The target is ferredoxin from Novispirillum itersonii: MDREGLPPDGVRPFVFLEEALKPLGLCLRGGFTLTETDGLGEGSLLLVGSVGSALWSVAPQQFRAVDDPLDDWTRRVIDPLAARCGARVLYPFAGPPFYPFQHWLRRALGLHPSPTGLLMDPVYGLWHALRAALILPVPWSEPPPAAHPSPCETCEDKPCLSVCPVQAITPAGPQPHRCAAELTGLDRGRCVPQGCLARQACPVGRTDRYPTAQQAFHQRAFLRLIS

The starting nanobody, numbered sequentially along its chain, is: QVQLQESGGGLVQAGGSLRLSCAASGTDLSGSNNGWYRQAPGKEREFVATILIKGKIDYADSVKGRFTISRDNAKNTVYLQMNSLKPEDTAVYYCAVIEYLFADSPDYEVYWGQGTQVTVSS

Predicted structure:
Amino acid sequence: MDREGLPPDGVRPFVFLEEALKPLGLCLRGGFTLTETDGLGEGSLLLVGSVGSALWSVAPQQFRAVDDPLDDWTRRVIDPLAARCGARVLYPFAGPPFYPFQHWLRRALGLHPSPTGLLMDPVYGLWHALRAALILPVPWSEPPPAAHPSPCETCEDKPCLSVCPVQAITPAGPQPHRCAAELTGLDRGRCVPQGCLARQACPVGRTDRYPTAQQAFHQRAFLRLIS
Amino acid sequence: QVQLQESGGGLVQAGGSLRLSCAASGTDLSGSNNGWYRQAPGKEREFVATILIKGKIDYADSVKGRFTISRDNAKNTVYLQMNSLKPEDTAVYYCAVIEYLFADSPDYEVYWGQGTQVTVSS
């Protein structure tokens, strides 16, 4: 991602944000200039996320005993940073209102959906997530991303399509309701303690795969959301 | 894949009522968050009402007491009953379905309908 931006104190804002986010296991995941159709005023929108296990090496040490400790942690580390930049903050977990974070990530980085519905990153595979968006009063200075083919276009085996025990991943797209029905049933199988088999089967970005403990943490959080 | 079709908009006099419907295909609404948003010309799209996966309902302050969201799982349809309509309720109303992709992220996909016009005359 390009680090150019307007300076707050002789330092470009995007460079400042990247440097501040890095010790938190976070990074910028692109951005764009807001338009009228976005309905968020003028300025730029910057995506904040984590790639691979970077977040997990930092955040759990600072969790509090609350129901959603990663969301709690995210607010605690991002709110002060946004205040320093004069940025408005949006969190994907704070809806309503719900914002189209997946659409924004596609727009910012030119990524394409995988058969799982998660966006395919050519380096990180499916092992990345968004934690916030920052709206800054300055325009985004980068050109739109060039079109890039998805790694899924050359993936012959597509093992993500075959390993889910309830066939929640299909050629026509993900069927998240099948996954939700299985996870809330009497036998939760291995997906809760081990993570999603279909996501793990993807050959792209294997070195960035979340540790099993992180995957299990996310599965338990999802169960609380849908039960 | 996910397709949303709103209906029930139209022209109504102030104080009147309308019922909006949003029929969904390609997903099961009982497994998602559902909502209504609206956009008047030259304004930001604004939240109106939501019914969450677990059934919690929330409204924008401007519509509380006048609007009611509901969901019929058998018809895979979400409704917005709008009573005591005011000229300031004039907008295009959009159905939204918020579908979680997977458990390891707070990421979700938002699907929008094409919208239905509501016009409230004085």

All structures and outcomes here are computed predictions, and none comes from an assay.

## Mutant 1

With Y to M at position 108, in CDR3, predicted binding deteriorates sharply. The tyrosine lies against target P92 and F98 and hydrogen-bonds to the backbone of P92 and Y99. Methionine only grazes target F101 and Q102, which suggests that a flexible hydrophobic chain cannot replace the ring.

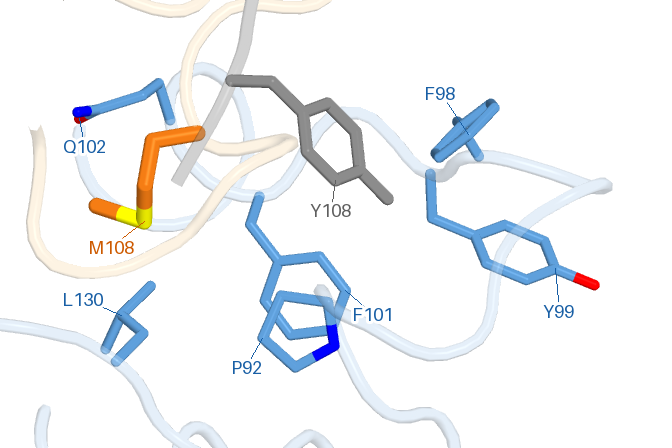
Y to M at position 108, with the old side chain gray, the new one orange and target residues, including P92, F98 and Y99, blue. These views use one predicted model apiece and draw its polar contacts as dashes; the text counts only contacts that most of the models share.

## Mutant 2

F to G at position 102 and P to I at position 106, both in CDR3, give a binder predicted to be tighter than the start, and it becomes the reference. Glycine gives up packing against target T116, L118, I169 and C196, while isoleucine keeps target P92 and F93 and adds R131. Binder D104 trades its salt bridge with target R199 for a hydrogen bond to H218. The loop may settle differently, but neither mutation can be credited alone.

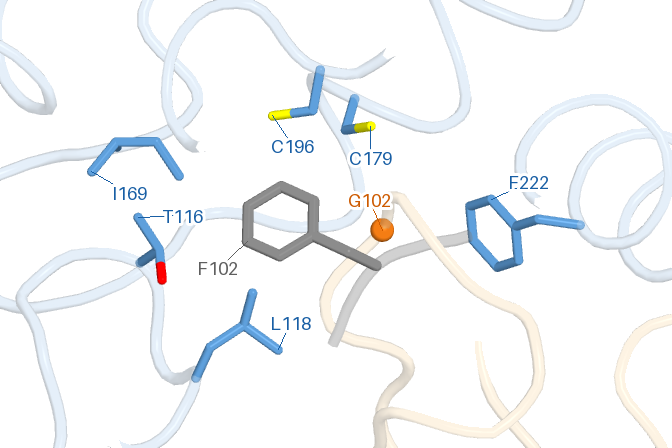
F to G at position 102, with target T116, L118, I169 and C196.

## Mutant 3

After Y to H at position 108, modelled binding is far weaker. Histidine hydrogen-bonds to the backbone of target Y99 but loses P92 and F98, so a smaller, more polar ring seems to fit poorly.

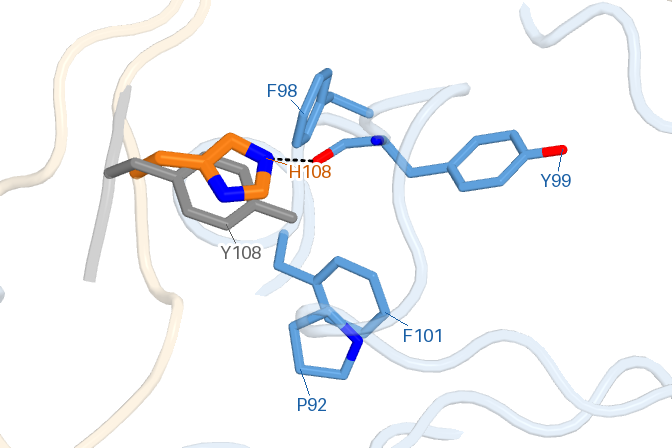
Y to H at position 108, with target P92, F98 and Y99.

## Mutant 4

For S to F at position 105 with Y to W at position 108, predicted binding falls steeply. The original serine only brushes target A221, F222 and L225. The mutant cannot be placed reliably on the target, so contacts offer no explanation.

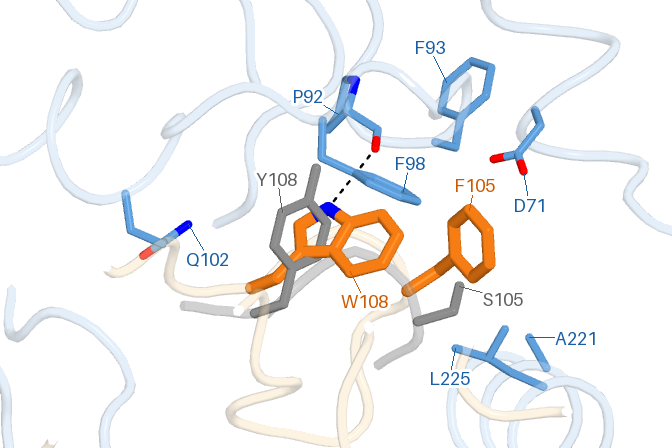
S to F at position 105 and Y to W at position 108, with target P92, F98, A221 and L225.

## Mutant 5

L to Y at position 101 plus Y to N at position 108 is expected to bind much more loosely than the reference. Binder Y101 extends from target G117 to L118, P174 and P176, while binder N108 exchanges the P92 and F98 contacts for a backbone hydrogen bond with target Q102. Given the single mutations at 108, losing that ring is the likelier culprit.

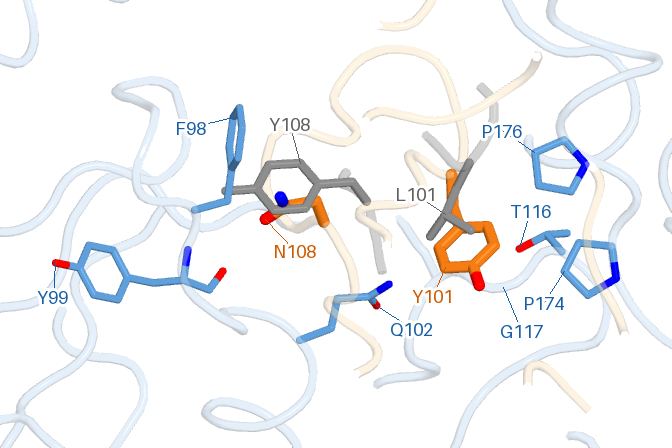
L to Y at position 101 and Y to N at position 108, with target F98, Q102, G117 and P176.

## Mutant 6

After Y to S at position 100 and I to E at position 106, computed binding is much worse. Serine barely reaches target F222 and L225, where the tyrosine rests. Glutamate forms a salt bridge with target R131 but leaves P92 and F93. The charge pair apparently cannot repay the lost hydrophobic packing.

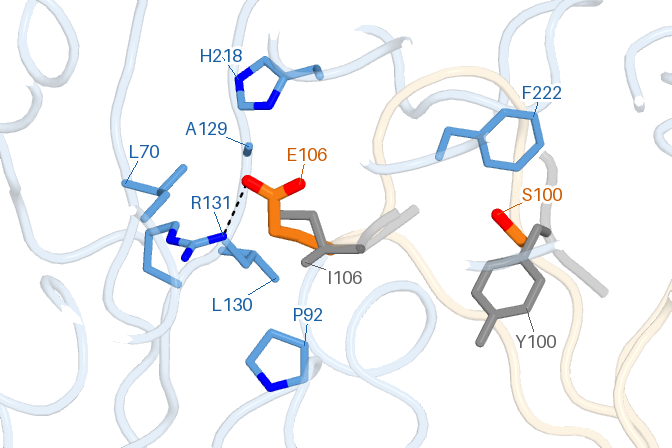
Y to S at position 100 and I to E at position 106, with target P92, R131 and F222.

## Mutant 7

With G to F at position 31 and I to V at position 98, predicted binding improves, and both mutations join the reference. In CDR1, where glycine has no steady contact, phenylalanine meets target H177, A180 and A181. Binder V98, in CDR3, touches target F98 just as isoleucine does. The added CDR1 surface is a plausible cause, though it is not tested separately.

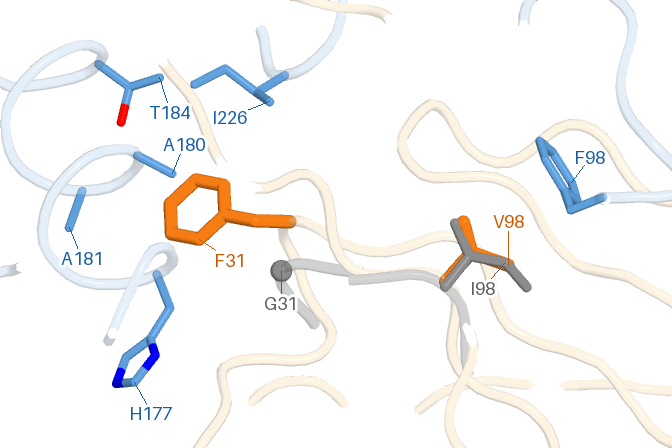
G to F at position 31 and I to V at position 98, with target F98, H177, A180 and A181.

## Mutant 8

A to F at position 103 yields a binder predicted to be tighter, and it becomes the reference. Alanine touches target C196 and makes a backbone hydrogen bond to Q219. Phenylalanine keeps both and adds target T116, L118 and R199, probably refilling some of the space vacated by binder F102.

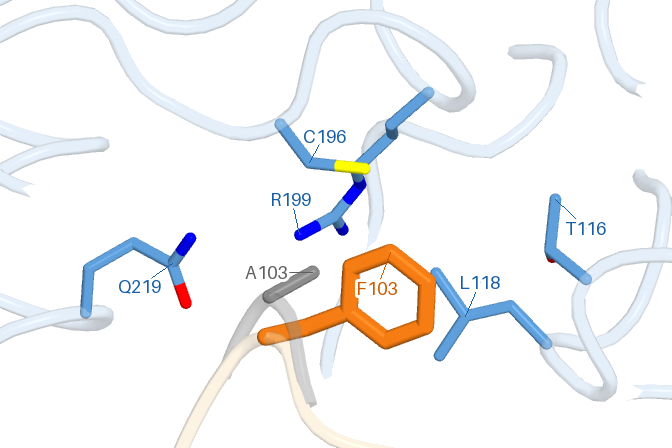
A to F at position 103, with target T116, L118, C196, R199 and Q219.

## Mutant 9

Following G to N at position 102 and I to Y at position 106, modelled binding deteriorates badly. Asparagine gains packing against target C179 and F222, while tyrosine trades target F93 for A129 and L130. Binder framework residue Y37 also loses its hold on target P97 and F98, so the extra bulk may shift the binder.

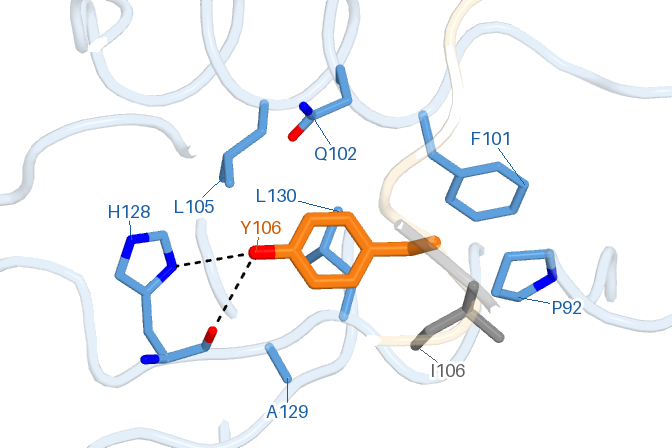
I to Y at position 106, with target P92, A129 and L130.

## Mutant 10

For F to I at position 103 with Y to F at position 108, predicted binding weakens. Isoleucine loses target T116 and the backbone bond to Q219. Binder F108 still lies against target P92 and F98 but has no hydroxyl to bond with P92. Either loss could contribute.

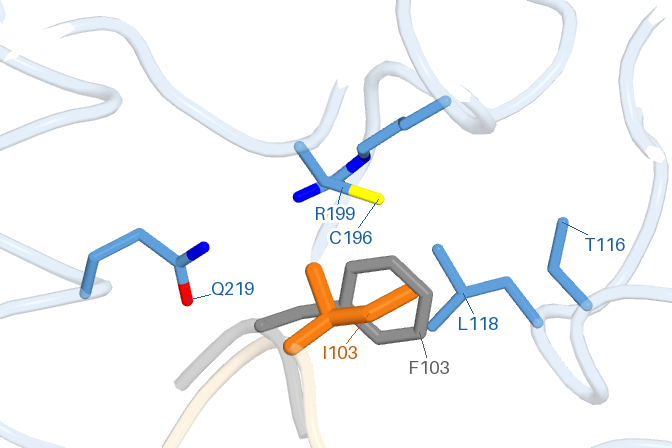
F to I at position 103, with target T116, L118 and Q219.

## Mutant 11

Y to F at position 108 with V to L at position 110 is predicted to be on par with the reference, which stays unchanged. Binder F108 sits against target F98 and Y99 without the P92 bond, and binder L110 keeps target P100 but loses F98. The hydroxyl thus looks dispensable here, which points toward position 103 as the problem in the previous mutant.

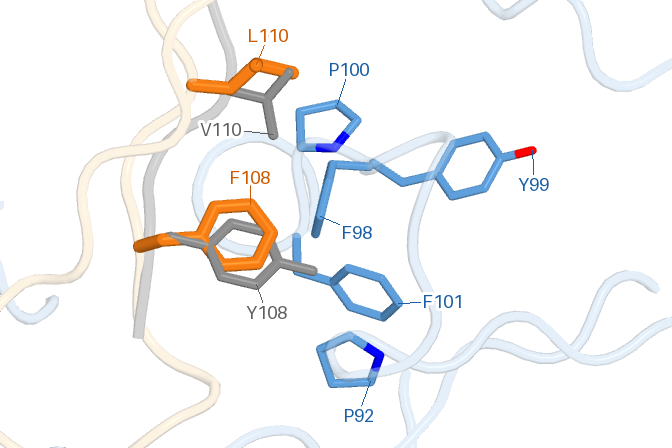
Y to F at position 108 and V to L at position 110, with target P92, F98, Y99 and P100.

## Mutant 12

After N to V at position 33, in CDR1, computed binding remains comparable, and the reference keeps asparagine. Both side chains touch target F98, so the amide seems unnecessary.

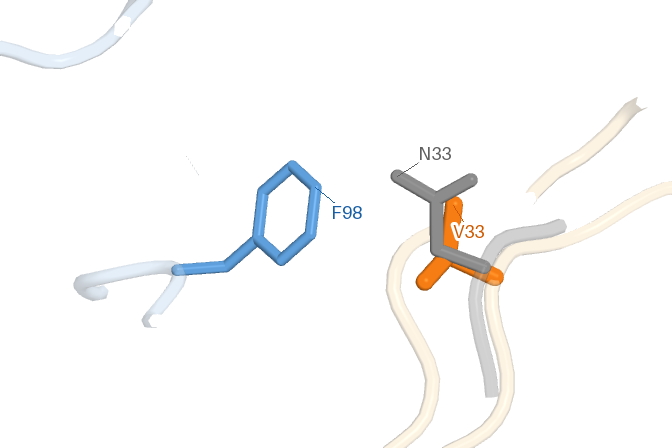
N to V at position 33, with target F98.

## Mutant 13

With N to Y at position 33, binding is expected to deteriorate. Tyrosine keeps target F98 and reaches L225, but binder L52 and K54 lose their respective contacts with those residues. The ring may be displacing its CDR2 neighbours.

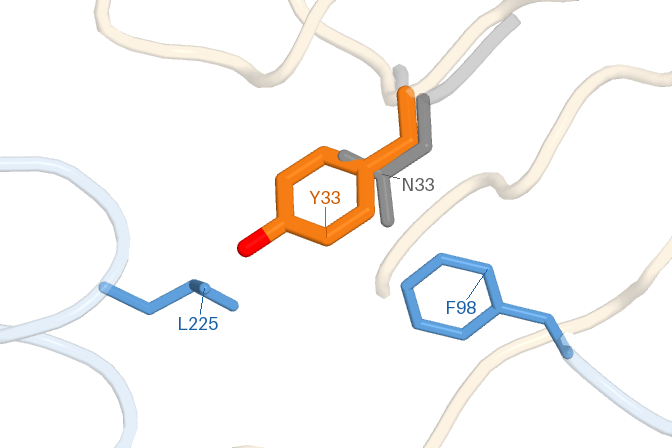
N to Y at position 33, with target F98 and L225.

## Mutant 14

N to F at position 33 is predicted to bind more loosely than the reference. This ring also spans target F98 and L225, while binder I53 loses target L225 and binder F31 loses target P176 and I226. Since valine is tolerated and both rings are costly, size is the likely issue.

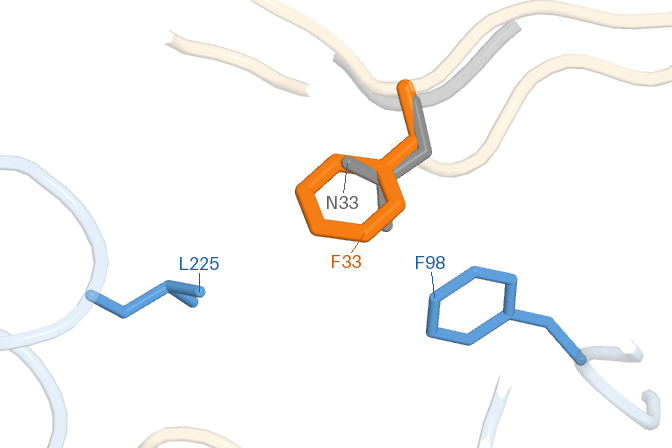
N to F at position 33, with target F98 and L225.

## Mutant 15

After F to R at position 103 and I to P at position 106, modelled binding declines. Arginine keeps most of the ring's contacts and hydrogen-bonds to the backbone of target T116, but brings a positive charge near target R199. Proline keeps target P92 and loses F93. Repulsion, lost packing or both may be responsible.

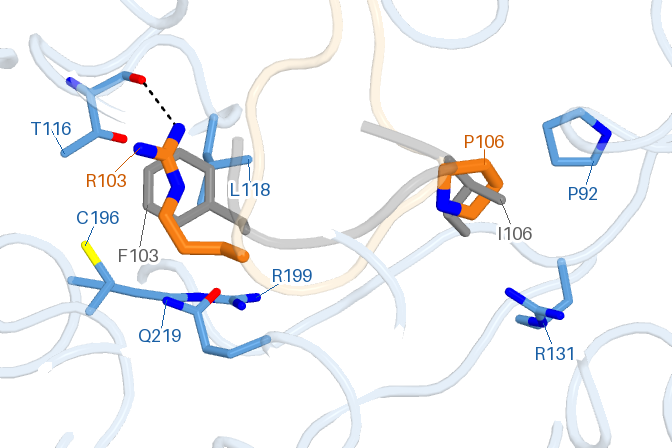
F to R at position 103 and I to P at position 106, with target P92, T116 and R199.

## Mutant 16

For D to Q at position 104 with I to Q at position 106, predicted binding worsens. The hydrogen bond from binder position 104 moves from target H218 to Y210. Binder Q106 bonds to target R131 and the L130 backbone but loses F93. New polar contacts again seem a poor substitute for packing, although the two effects cannot be separated.

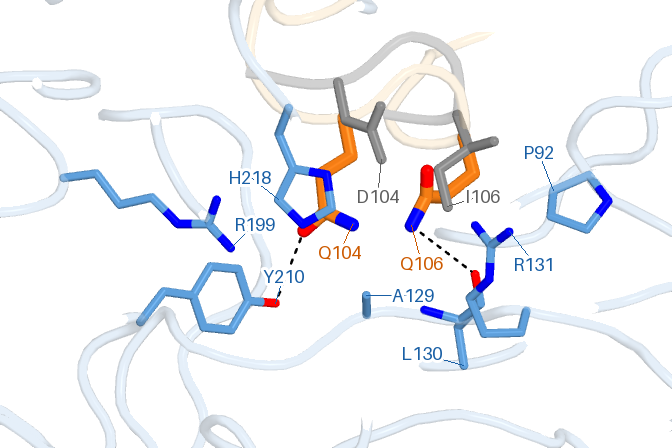
D to Q at position 104 and I to Q at position 106, with target L130, R131, Y210 and H218.

## What the predictions favor

The best design is mutant 8, predicted to bind far better than the start: QVQLQESGGGLVQAGGSLRLSCAASGTDLSFSNNGWYRQAPGKEREFVATILIKGKIDYADSVKGRFTISRDNAKNTVYLQMNSLKPEDTAVYYCAVVEYLGFDSIDYEVYWGQGTQVTVSS

It carries G to F at position 31, I to V at position 98, F to G at position 102, A to F at position 103 and P to I at position 106.

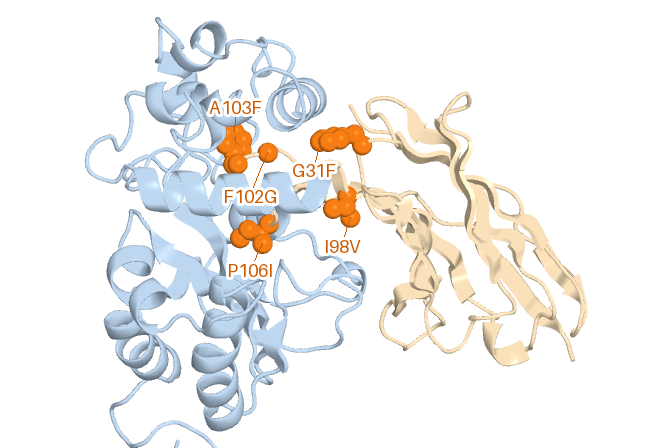
The final complex, with the target pale blue, the binder pale orange and side chains that differ from the start as orange spheres.

The predictions favor hydrophobic packing, led by CDR3. The clearest preferences are for tyrosine, or possibly phenylalanine, at 108 beside target P92 and F98, and for phenylalanine at 103 against target T116, L118, C196 and R199.

Paired mutations give less direct support for an aromatic at 100 on target F222 and L225, isoleucine at 106 on target P92 and F93, glycine at 102, and phenylalanine at 31 near target H177 and A180. Binder Y37, F47, T50 and L52 cover target P96 to F98, but are never varied.

The predictions argue against small polar or flexible side chains at 108, rings at 33, and combinations that add bulk at 102 and 106 or put a polar residue at 106. Extra contacts often fail to help when they come at the expense of existing packing.